The target is a bacterial glutaredoxin: MLFMKGTPDMPRCGFSAQTVACLRDAGAEFGAMDILPDPRIRQTLSAHSGWPTIPQLFIDGQLVGGCDIVTELHESGQLRELVKAAA

The starting design is an 81-residue minibinder: GSLQYKRATVTLPDGKRVIAMAEEDDGYKWLDLEILDKNGKPLIAVDDIDLDEYEDIMETDPEDLVKNNPKVRAEIDKALQ

Here is the predicted structure of the unmutated complex.
């Protein structure tokens, strides 16, 4: 599950766009939620996760991280393994 | 897609990192920043710094903007107060 600014087909922020690109390149099927229409989503999400920025990627209910971490995982080949194991 | 972006990472003298995204969509140009502590933990985002002075974000250098642009430096300092 990816919480992002915009949608996967129409991202509204480069951090969210980069994260979607990594997930797609890794062959992930993922659900996404655009946090922009309802500020309560971002507020509740960041309070729960302790992560202050958007995007936020969750796999099996666990926070993986934001754009920087997902990008690092992808560049090392680990993102592909994570999304494959969760499928 | 319609969104174009260019990313750079800059380490500040105190060890914090700034991830800078110069972005362009529908003719509008702006800079988004994510500021991380020295351990890589995100501290804060700074959104929508105006880049109207540039004709095309591909002509920008986001690293130079973070290091040398007085407007960008002021926004970073304000966010870290």
């Amino acid at each position: 599950m990816l919480f992002m600014k915009g949608t996967p087909d129409m991202p509204r922020c480069g951090f969210s766009a980069q994260t979607v690109a990594c997930l797609r390149d890794a062959g992930a099927e993922f659900g996404a939620m655009d946090i922009l229409p309802d500020p309560r989503i971002r507020q509740t999400l960041s309070a729960h996760s302790g992560w202050p920025t958007i995007p936020q990627l969750f796999i099996d209910g666990q926070l993986v991280g934001g754009c920087d971490i997902v990008t690092e995982l992808h560049e090392s080949g680990q993102l592909r393994e994570l999304v494959k194991a969760a499928a | 897609g319609s969104l174009q972006y260019k990313r750079a990472t800059v380490t500040l003298p105190d060890g914090k990192r700034v991830i800078a995204m110069a972005e362009e969509d529908d003719g509008y140009k702006w800079l988004d920043l994510e500021i991380l502590d020295k351990n890589g933990k995100p501290l804060i985002a700074v959104d929508d710094i105006d880049l109207d002075e540039y004709e095309d974000i591909m002509e920008t250098d986001p690293e130079d903007l973070v290091k040398n642009n007085p407007k960008v430096r002021a926004e970073i300092d304000k966010a870290l107060q």

The site on the target includes a loop from Met10 to Cys13 and the helix that follows, carrying Gly14, Phe15, Ala17 and Gln18. Nearby lie a second loop, Trp51 to Ile54, and the charged Lys5, Arg42 and Asp68. The binder meets this surface with strands and loops.

All structures and binding effects here come from computation, with nothing measured. Each design makes one or two replacements in the parent, the best binder so far, and is compared with it.

## Design 1: Ile19→Ala and Glu34→Ile

Ile19, on the binder's second strand, rests against target Phe15 and Asp68. Glu34, on the third, touches Phe15 and hydrogen-bonds to target Thr53. The computed result is tighter binding, and this design becomes the parent.

Ala19 keeps only Phe15, while Ile34 lies against Phe15 and Thr53. Binder Arg7 now reaches Phe15 and forms a salt bridge with Asp68, binder Leu3 gains target Arg12, and binder Tyr5 loses target Gln18. Phe15 may prefer a nonpolar neighbor, and alanine may make room for Arg7, but neither replacement is tested alone.

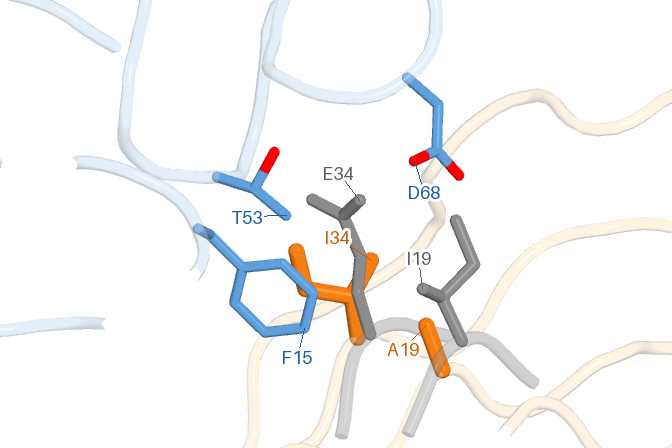
Ile19→Ala and Glu34→Ile, with old side chains in gray, new ones in orange, and target Phe15, Thr53 and Asp68 in blue. The close-ups each come from a single predicted structure, whose polar contacts are dashed; the discussion ignores those that don't recur across predictions.

## Design 2: Leu3→Ser and Arg7→Tyr

Leu3, in a binder loop, covers target Arg12 and Cys13. Arg7, on the first strand, engages target Phe15, Gln18 and Asp68. The predicted effect is strongly unfavorable.

No reliable bound structure emerges. Losing a hydrophobic contact and a charge pair together is a plausible cause.

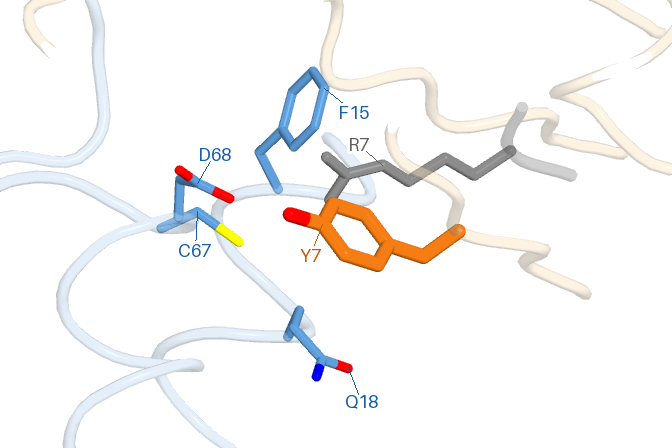
Arg7→Tyr beside target Phe15, Gln18 and Asp68.

## Design 3: Glu23→Met and Asp32→Ile

Glu23, on the second strand, touches target Cys13 and hydrogen-bonds to the backbone of Gly14. Asp32, on the third, only grazes target Cys13 and Phe15. This variant is predicted to bind far worse.

Its placement on the target is uncertain. Both carboxylates give way to nonpolar groups, which probably cannot supply the polar interactions needed here.

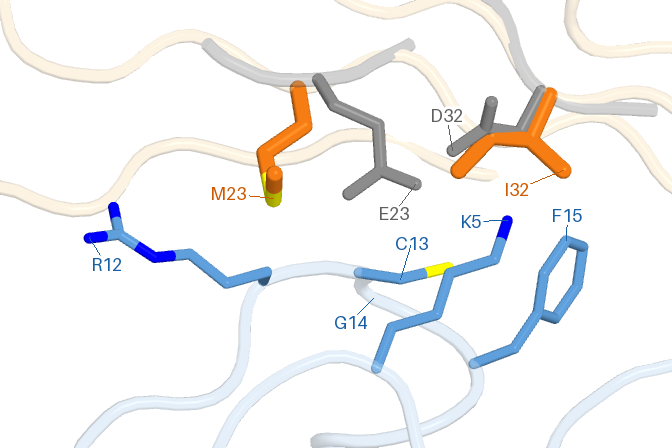
Glu23→Met and Asp32→Ile, overlaid on the parent's pose, near target Lys5, Cys13, Gly14 and Phe15.

## Design 4: Leu3→Ala

This replacement shortens the leucine lying against target Arg12 and Cys13. With alanine in place, the binder is expected to hold the target less well.

Ala3 makes no lasting contact, probably because a methyl group cannot span the gap. Binder Tyr5 picks up Cys13 and a hydrogen bond to the backbone of target Pro11, apparently too little to compensate.

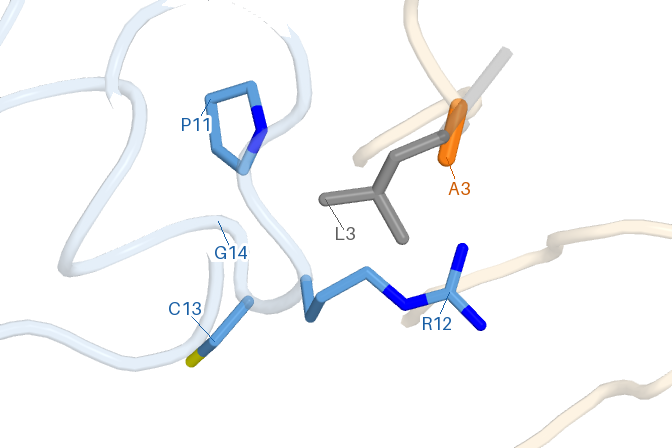
Leu3→Ala beside target Pro11, Arg12 and Cys13.

## Design 5: Met58→Phe

Met58 sits in a binder loop with no consistent contact to the target. The computed verdict on phenylalanine is beneficial, and it is carried forward.

Phe58 makes no such contact either, so the interface does not explain the gain.

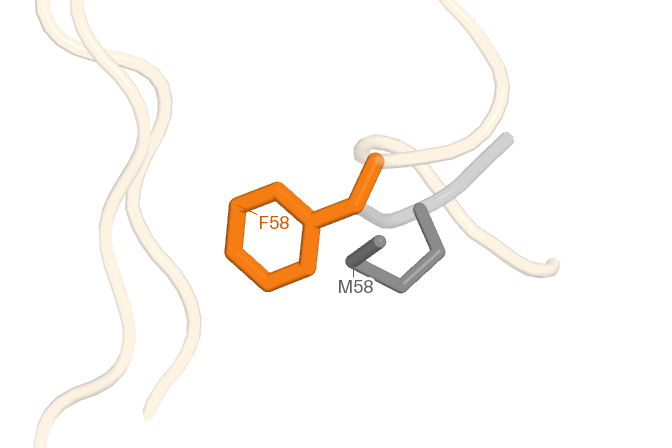
Met58→Phe, with no target residue close enough to draw.

## Design 6: Asp14→Ser and Met21→Phe

Binder Asp14 is a loop residue without a regular target partner. Met21, on the second strand, lies over target Gly14 and Phe15. Together, the replacements make for a much worse predicted binder.

Ser14 stays out of contact, while Phe21 keeps both partners and adds target Gln18. Binder Arg7 leaves Phe15 and hydrogen-bonds to Gln18, and binder Asp32 meets Phe15. The rigid ring may disturb its neighbors, though Ser14 could share the blame.

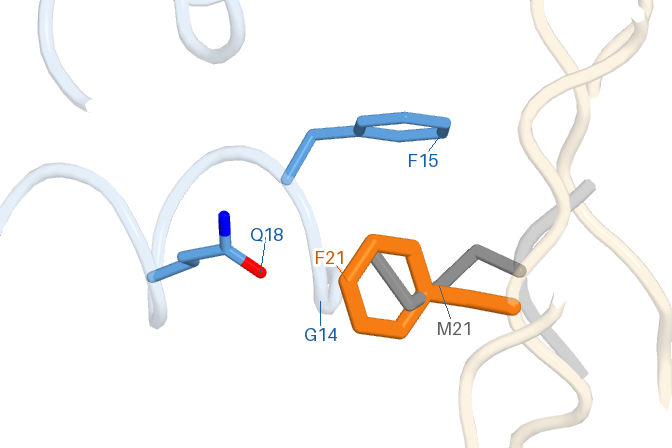
Met21→Phe beside target Gly14, Phe15 and Gln18.

## Design 7: Met21→Ala

Here the methionine over target Gly14 and Phe15 is trimmed to a methyl group. The calculation gives weaker binding.

Ala21 retains Phe15 but loses Gly14, and binder Arg7 settles against target Gln18, giving up its salt bridge to Asp68. Glycine has no side chain, so covering it likely takes reach from the binder.

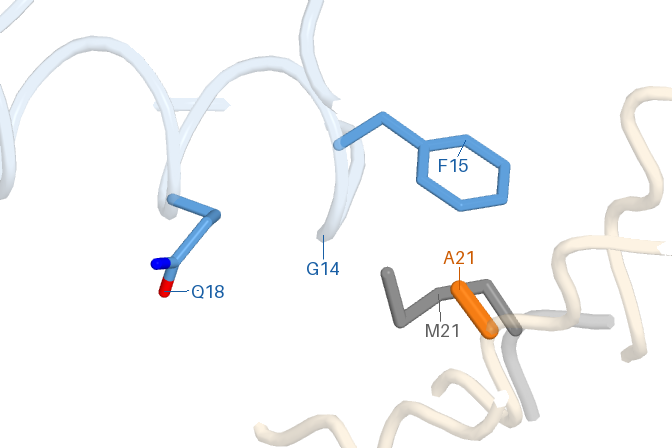
Met21→Ala beside target Gly14, Phe15 and Gln18.

## Design 8: Leu36→Asn and Ala45→Tyr

Leu36, on the third strand, just brushes target Asp68. Ala45, on the fourth, scarcely reaches target Arg42 and Thr53. The modelled effect is favorable, and both replacements join the parent.

Asn36 has no stable contact, whereas Tyr45 fits against target Lys5, Arg42, Thr53 and Ile54 and hydrogen-bonds to Lys5. Filling this space could explain the gain, although the two replacements are not separated.

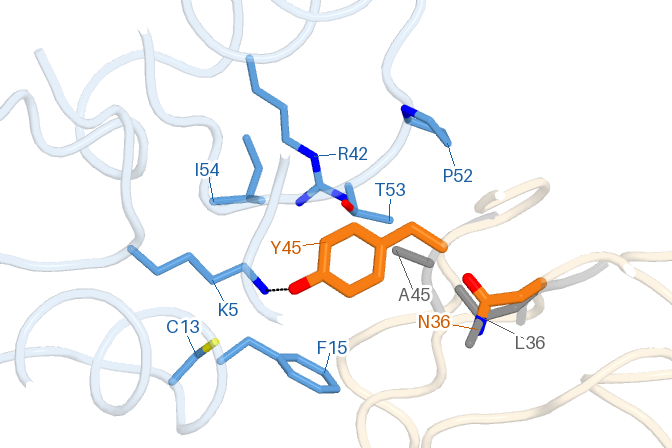
Leu36→Asn and Ala45→Tyr, with target Lys5, Arg42, Thr53 and Ile54.

## Design 9: Leu3→Ser and Ala20→Val

Leu3 contacts target Arg12 and Cys13, while Ala20, on the binder's second strand, has no regular partner. The variant binds far worse in the prediction.

The complex cannot be placed with confidence. Serine removes leucine's nonpolar surface, and valine might also crowd the binder's own fold.

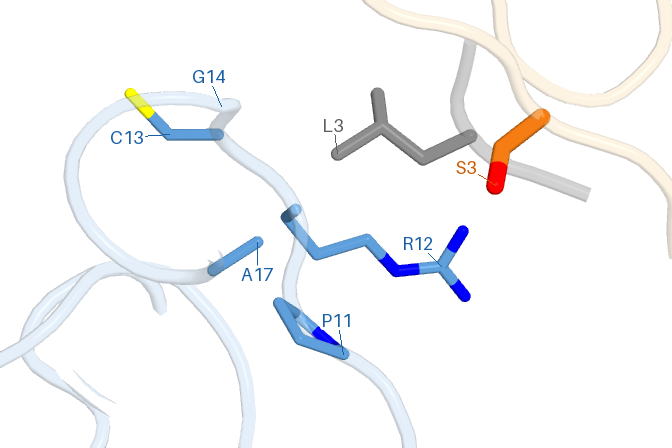
Leu3→Ser beside target Pro11, Arg12 and Cys13.

## Design 10: Asp32→Gln

In this parent, Asp32 makes only glancing contact with target Lys5, Cys13 and Phe15. With glutamine in place, binding is expected to be much weaker.

Gln32 leans on Phe15, and binder Tyr5 and Asn36 gain hydrogen bonds to target Gln18 and Asp68. However, binder Leu3, Glu23 and Tyr45 lose their packing against target Arg12, Cys13 and Lys5, respectively. A negative charge near Lys5 may matter, and the longer side chain may shift the interface.

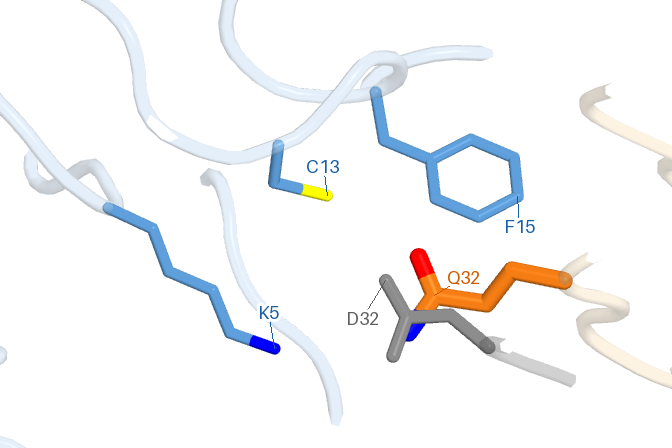
Asp32→Gln beside target Lys5, Cys13 and Phe15.

## Design 11: Leu3→Ser

Serine now replaces the leucine on target Arg12 and Cys13 with no accompanying change. The predicted verdict is severely detrimental.

Ser3 merely skims target Pro11, and a new salt bridge from binder Asp48 to target Lys5 does not make up the difference. This replacement alone could account for designs 2 and 9, probably through lost hydrophobic packing.

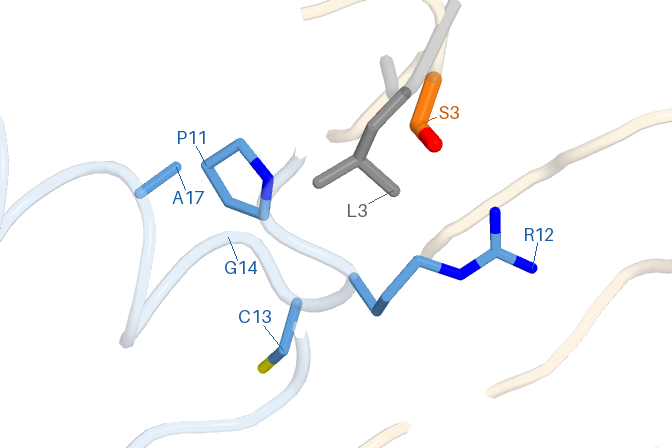
Leu3→Ser near target Pro11, Arg12, Cys13 and Ala17.

## Design 12: Leu3→Tyr and Pro42→His

Leu3 covers target Arg12 and Cys13, and Pro42, in another binder loop, nestles against target Trp51 and Pro52. The pair makes for a far poorer binder in the model.

There is no dependable bound structure to inspect. Tyrosine may be too bulky, or histidine may lose proline's snug fit against tryptophan.

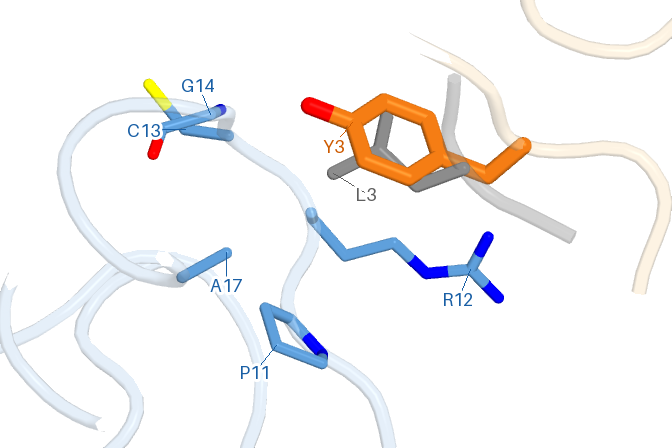
Leu3→Tyr beside target Pro11, Arg12 and Cys13.

## Design 13: Tyr45→Met

Tyr45 touches target Lys5, Arg42, Thr53 and Ile54, with a hydrogen bond to the lysine. Tighter binding is computed for methionine, and this design becomes the parent.

Met45 keeps Thr53 and Ile54 and reaches target Phe15, while binder Asp32 forms a salt bridge with Lys5. A flexible nonpolar chain seems to suit this patch, and removing tyrosine may free the lysine for a charged partner.

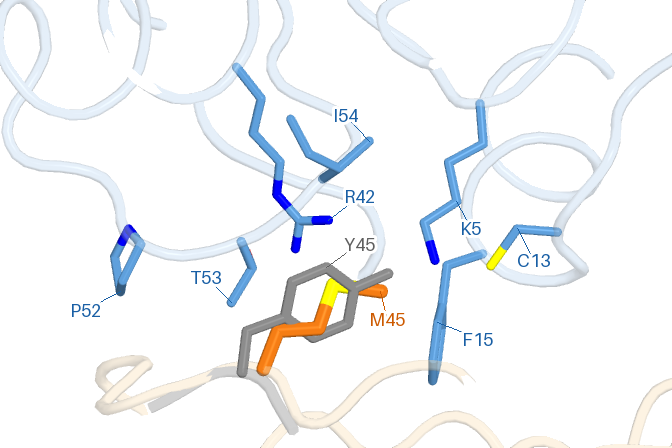
Tyr45→Met among target Lys5, Phe15, Arg42, Thr53 and Ile54.

## Design 14: Gly1→Pro and Met21→Phe

Gly1, at the binder's tip, lightly touches target Met10, and Met21 covers target Gly14 and Phe15. The predicted effect is unfavorable.

Pro1 has no lasting contact. Phe21 keeps methionine's partners, and binder Asp32 presses against target Cys13 and Phe15. As in design 6, the ring may alter the local fit, but the contacts offer no clear cause.

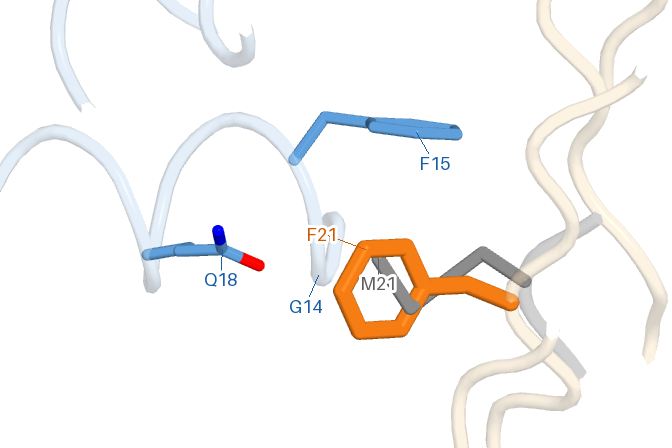
Met21→Phe near target Gly14, Phe15 and Gln18.

## Design 15: Asp32→Ser

Asp32 now pairs with target Lys5. The serine variant is predicted to bind worse.

Ser32 loses the salt bridge and only grazes target Phe15. Since both a longer and a shorter neutral side chain fall behind aspartate, its charge probably matters.

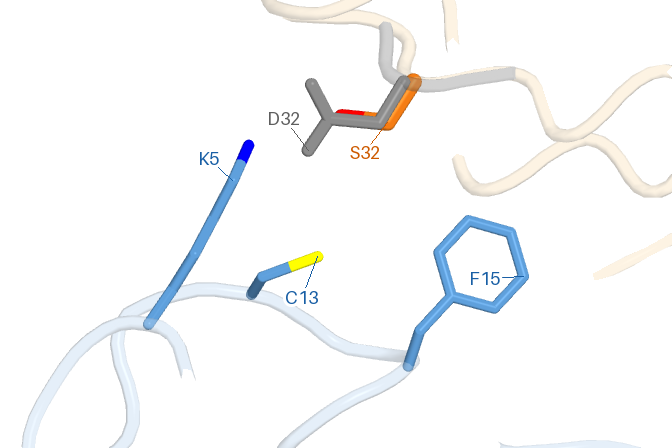
Asp32→Ser beside target Lys5, Cys13 and Phe15.

## Design 16: Leu3→Ser and Met21→Phe

Between them, Leu3 and Met21 cover the target from Arg12 to Phe15. With both replacements in place, the binder is expected to bind much less well.

Ser3 loses its hold, while Phe21 stays on Gly14 and Phe15. Binder Asp32 gains target Cys13 and Phe15, and binder Asp48 pairs with target Lys5. These additions apparently cannot offset the missing leucine.

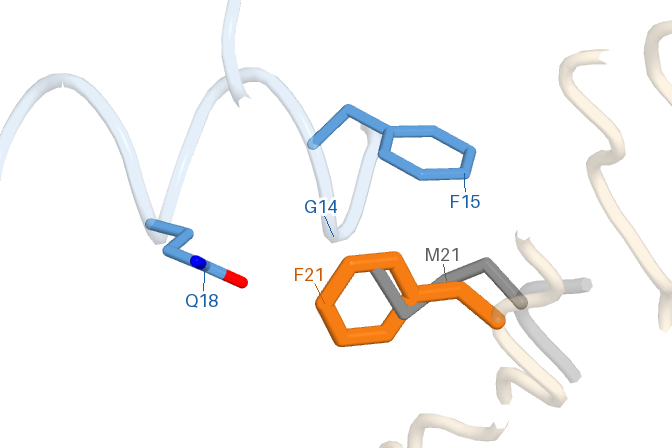
Met21→Phe with target Gly14, Phe15 and Gln18.

## Design 17: Tyr5→Ile and Met45→Lys

Binder Tyr5, on the first strand, lies against target Gly14 and Ala17. Met45 contacts target Phe15, Thr53 and Ile54. The computed verdict is heavily detrimental.

No trustworthy binding arrangement is found. Lysine would put a positive charge on a largely nonpolar patch near target Lys5 and Arg42, a likely penalty on top of any from losing tyrosine.

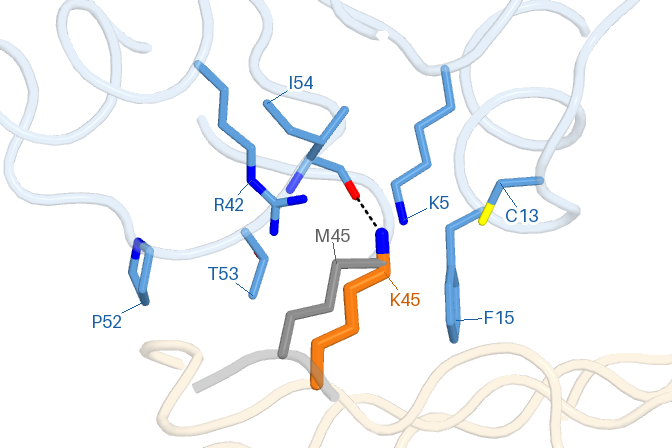
Met45→Lys among target Lys5, Phe15, Arg42, Thr53 and Ile54.

## Design 18: Tyr5→Ile

This time only the tyrosine on target Gly14 and Ala17 changes. Isoleucine makes for a worse predicted binder.

Ile5 keeps Gly14 but loses Ala17, suggesting that a broad ring covers this helix surface better. The drop is smaller than in design 17, which points to an added cost from Lys45 there.

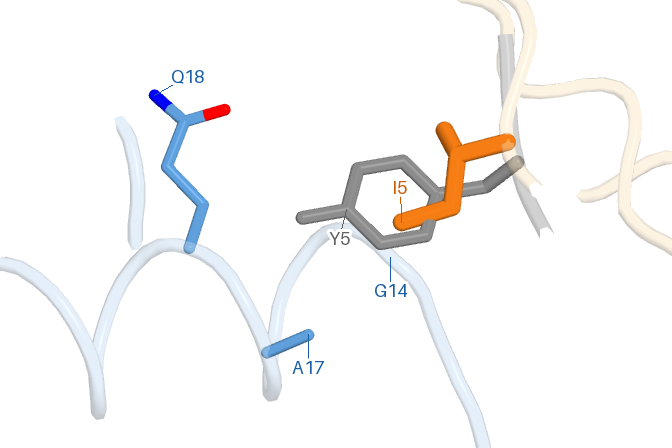
Tyr5→Ile beside target Gly14, Ala17 and Gln18.

## Design 19: Gly1→Met and Glu23→Tyr

Gly1 brushes target Met10, while Glu23 touches target Cys13 and hydrogen-bonds to the Gly14 backbone. The computation gives far weaker binding.

Met1 hardly reaches target Asp9, and Tyr23 keeps Cys13 without the hydrogen bond. Binder Leu3 shifts from target Arg12 to Ala17, while binder Asp25 and Asp32 gain packing against Arg12 and Phe15. A carboxylate suits the exposed backbone NH groups at the start of a helix, so its loss may explain both this result and design 3, though Glu23 is never replaced alone.

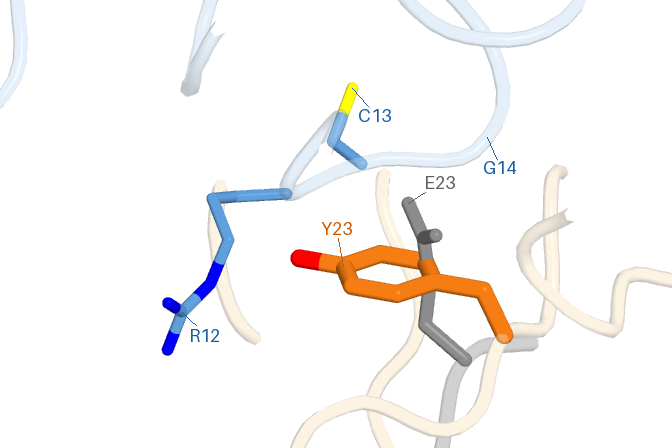
Glu23→Tyr beside target Arg12, Cys13 and Gly14.

## What the target wants

The best design overall is design 13: GSLQYKRATVTLPDGKRVAAMAEEDDGYKWLDLIINDKNGKPLIMVDDIDLDEYEDIFETDPEDLVKNNPKVRAEIDKALQ

It carries Ile19→Ala, Glu34→Ile, Leu36→Asn, Ala45→Met and Met58→Phe. It is predicted to bind far better than the starting design, with a confidently modelled interface.

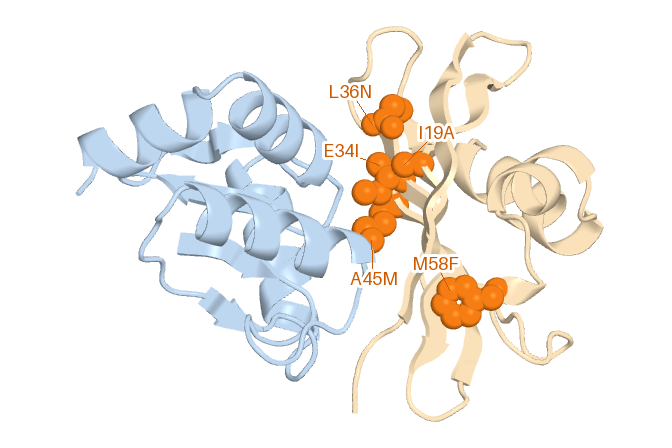
The final complex, with the target in pale blue, the binder in pale orange, and side chains that differ from the start as orange spheres.

The predictions favor nonpolar cover around target Phe15, supplied by binder Ala19, Met21, Ile34 and Met45, the last also reaching target Thr53 and Ile54. They favor leucine at binder position 3, against target Arg12 and Cys13, and tyrosine at position 5, across target Gly14 and Ala17. Binder Pro42 rests on target Trp51 and Pro52, and binder Phe58 helps for reasons the contacts do not reveal.

Around this center, the favored design matches charges. Binder Asp25 pairs with target Arg12, Asp32 with target Lys5, Asp47 with target Lys5 and Arg42, and Arg7 with target Asp68, while Glu23 accepts a backbone hydrogen bond from target Gly14.

On the binder, the predictions argue against shrinking Leu3, Tyr5 or Met21, neutralizing Asp32, or placing lysine at position 45. Phenylalanine at 21, tyrosine at 3 and replacements of Arg7, Glu23 or Pro42 also look risky, though each appears only alongside another change.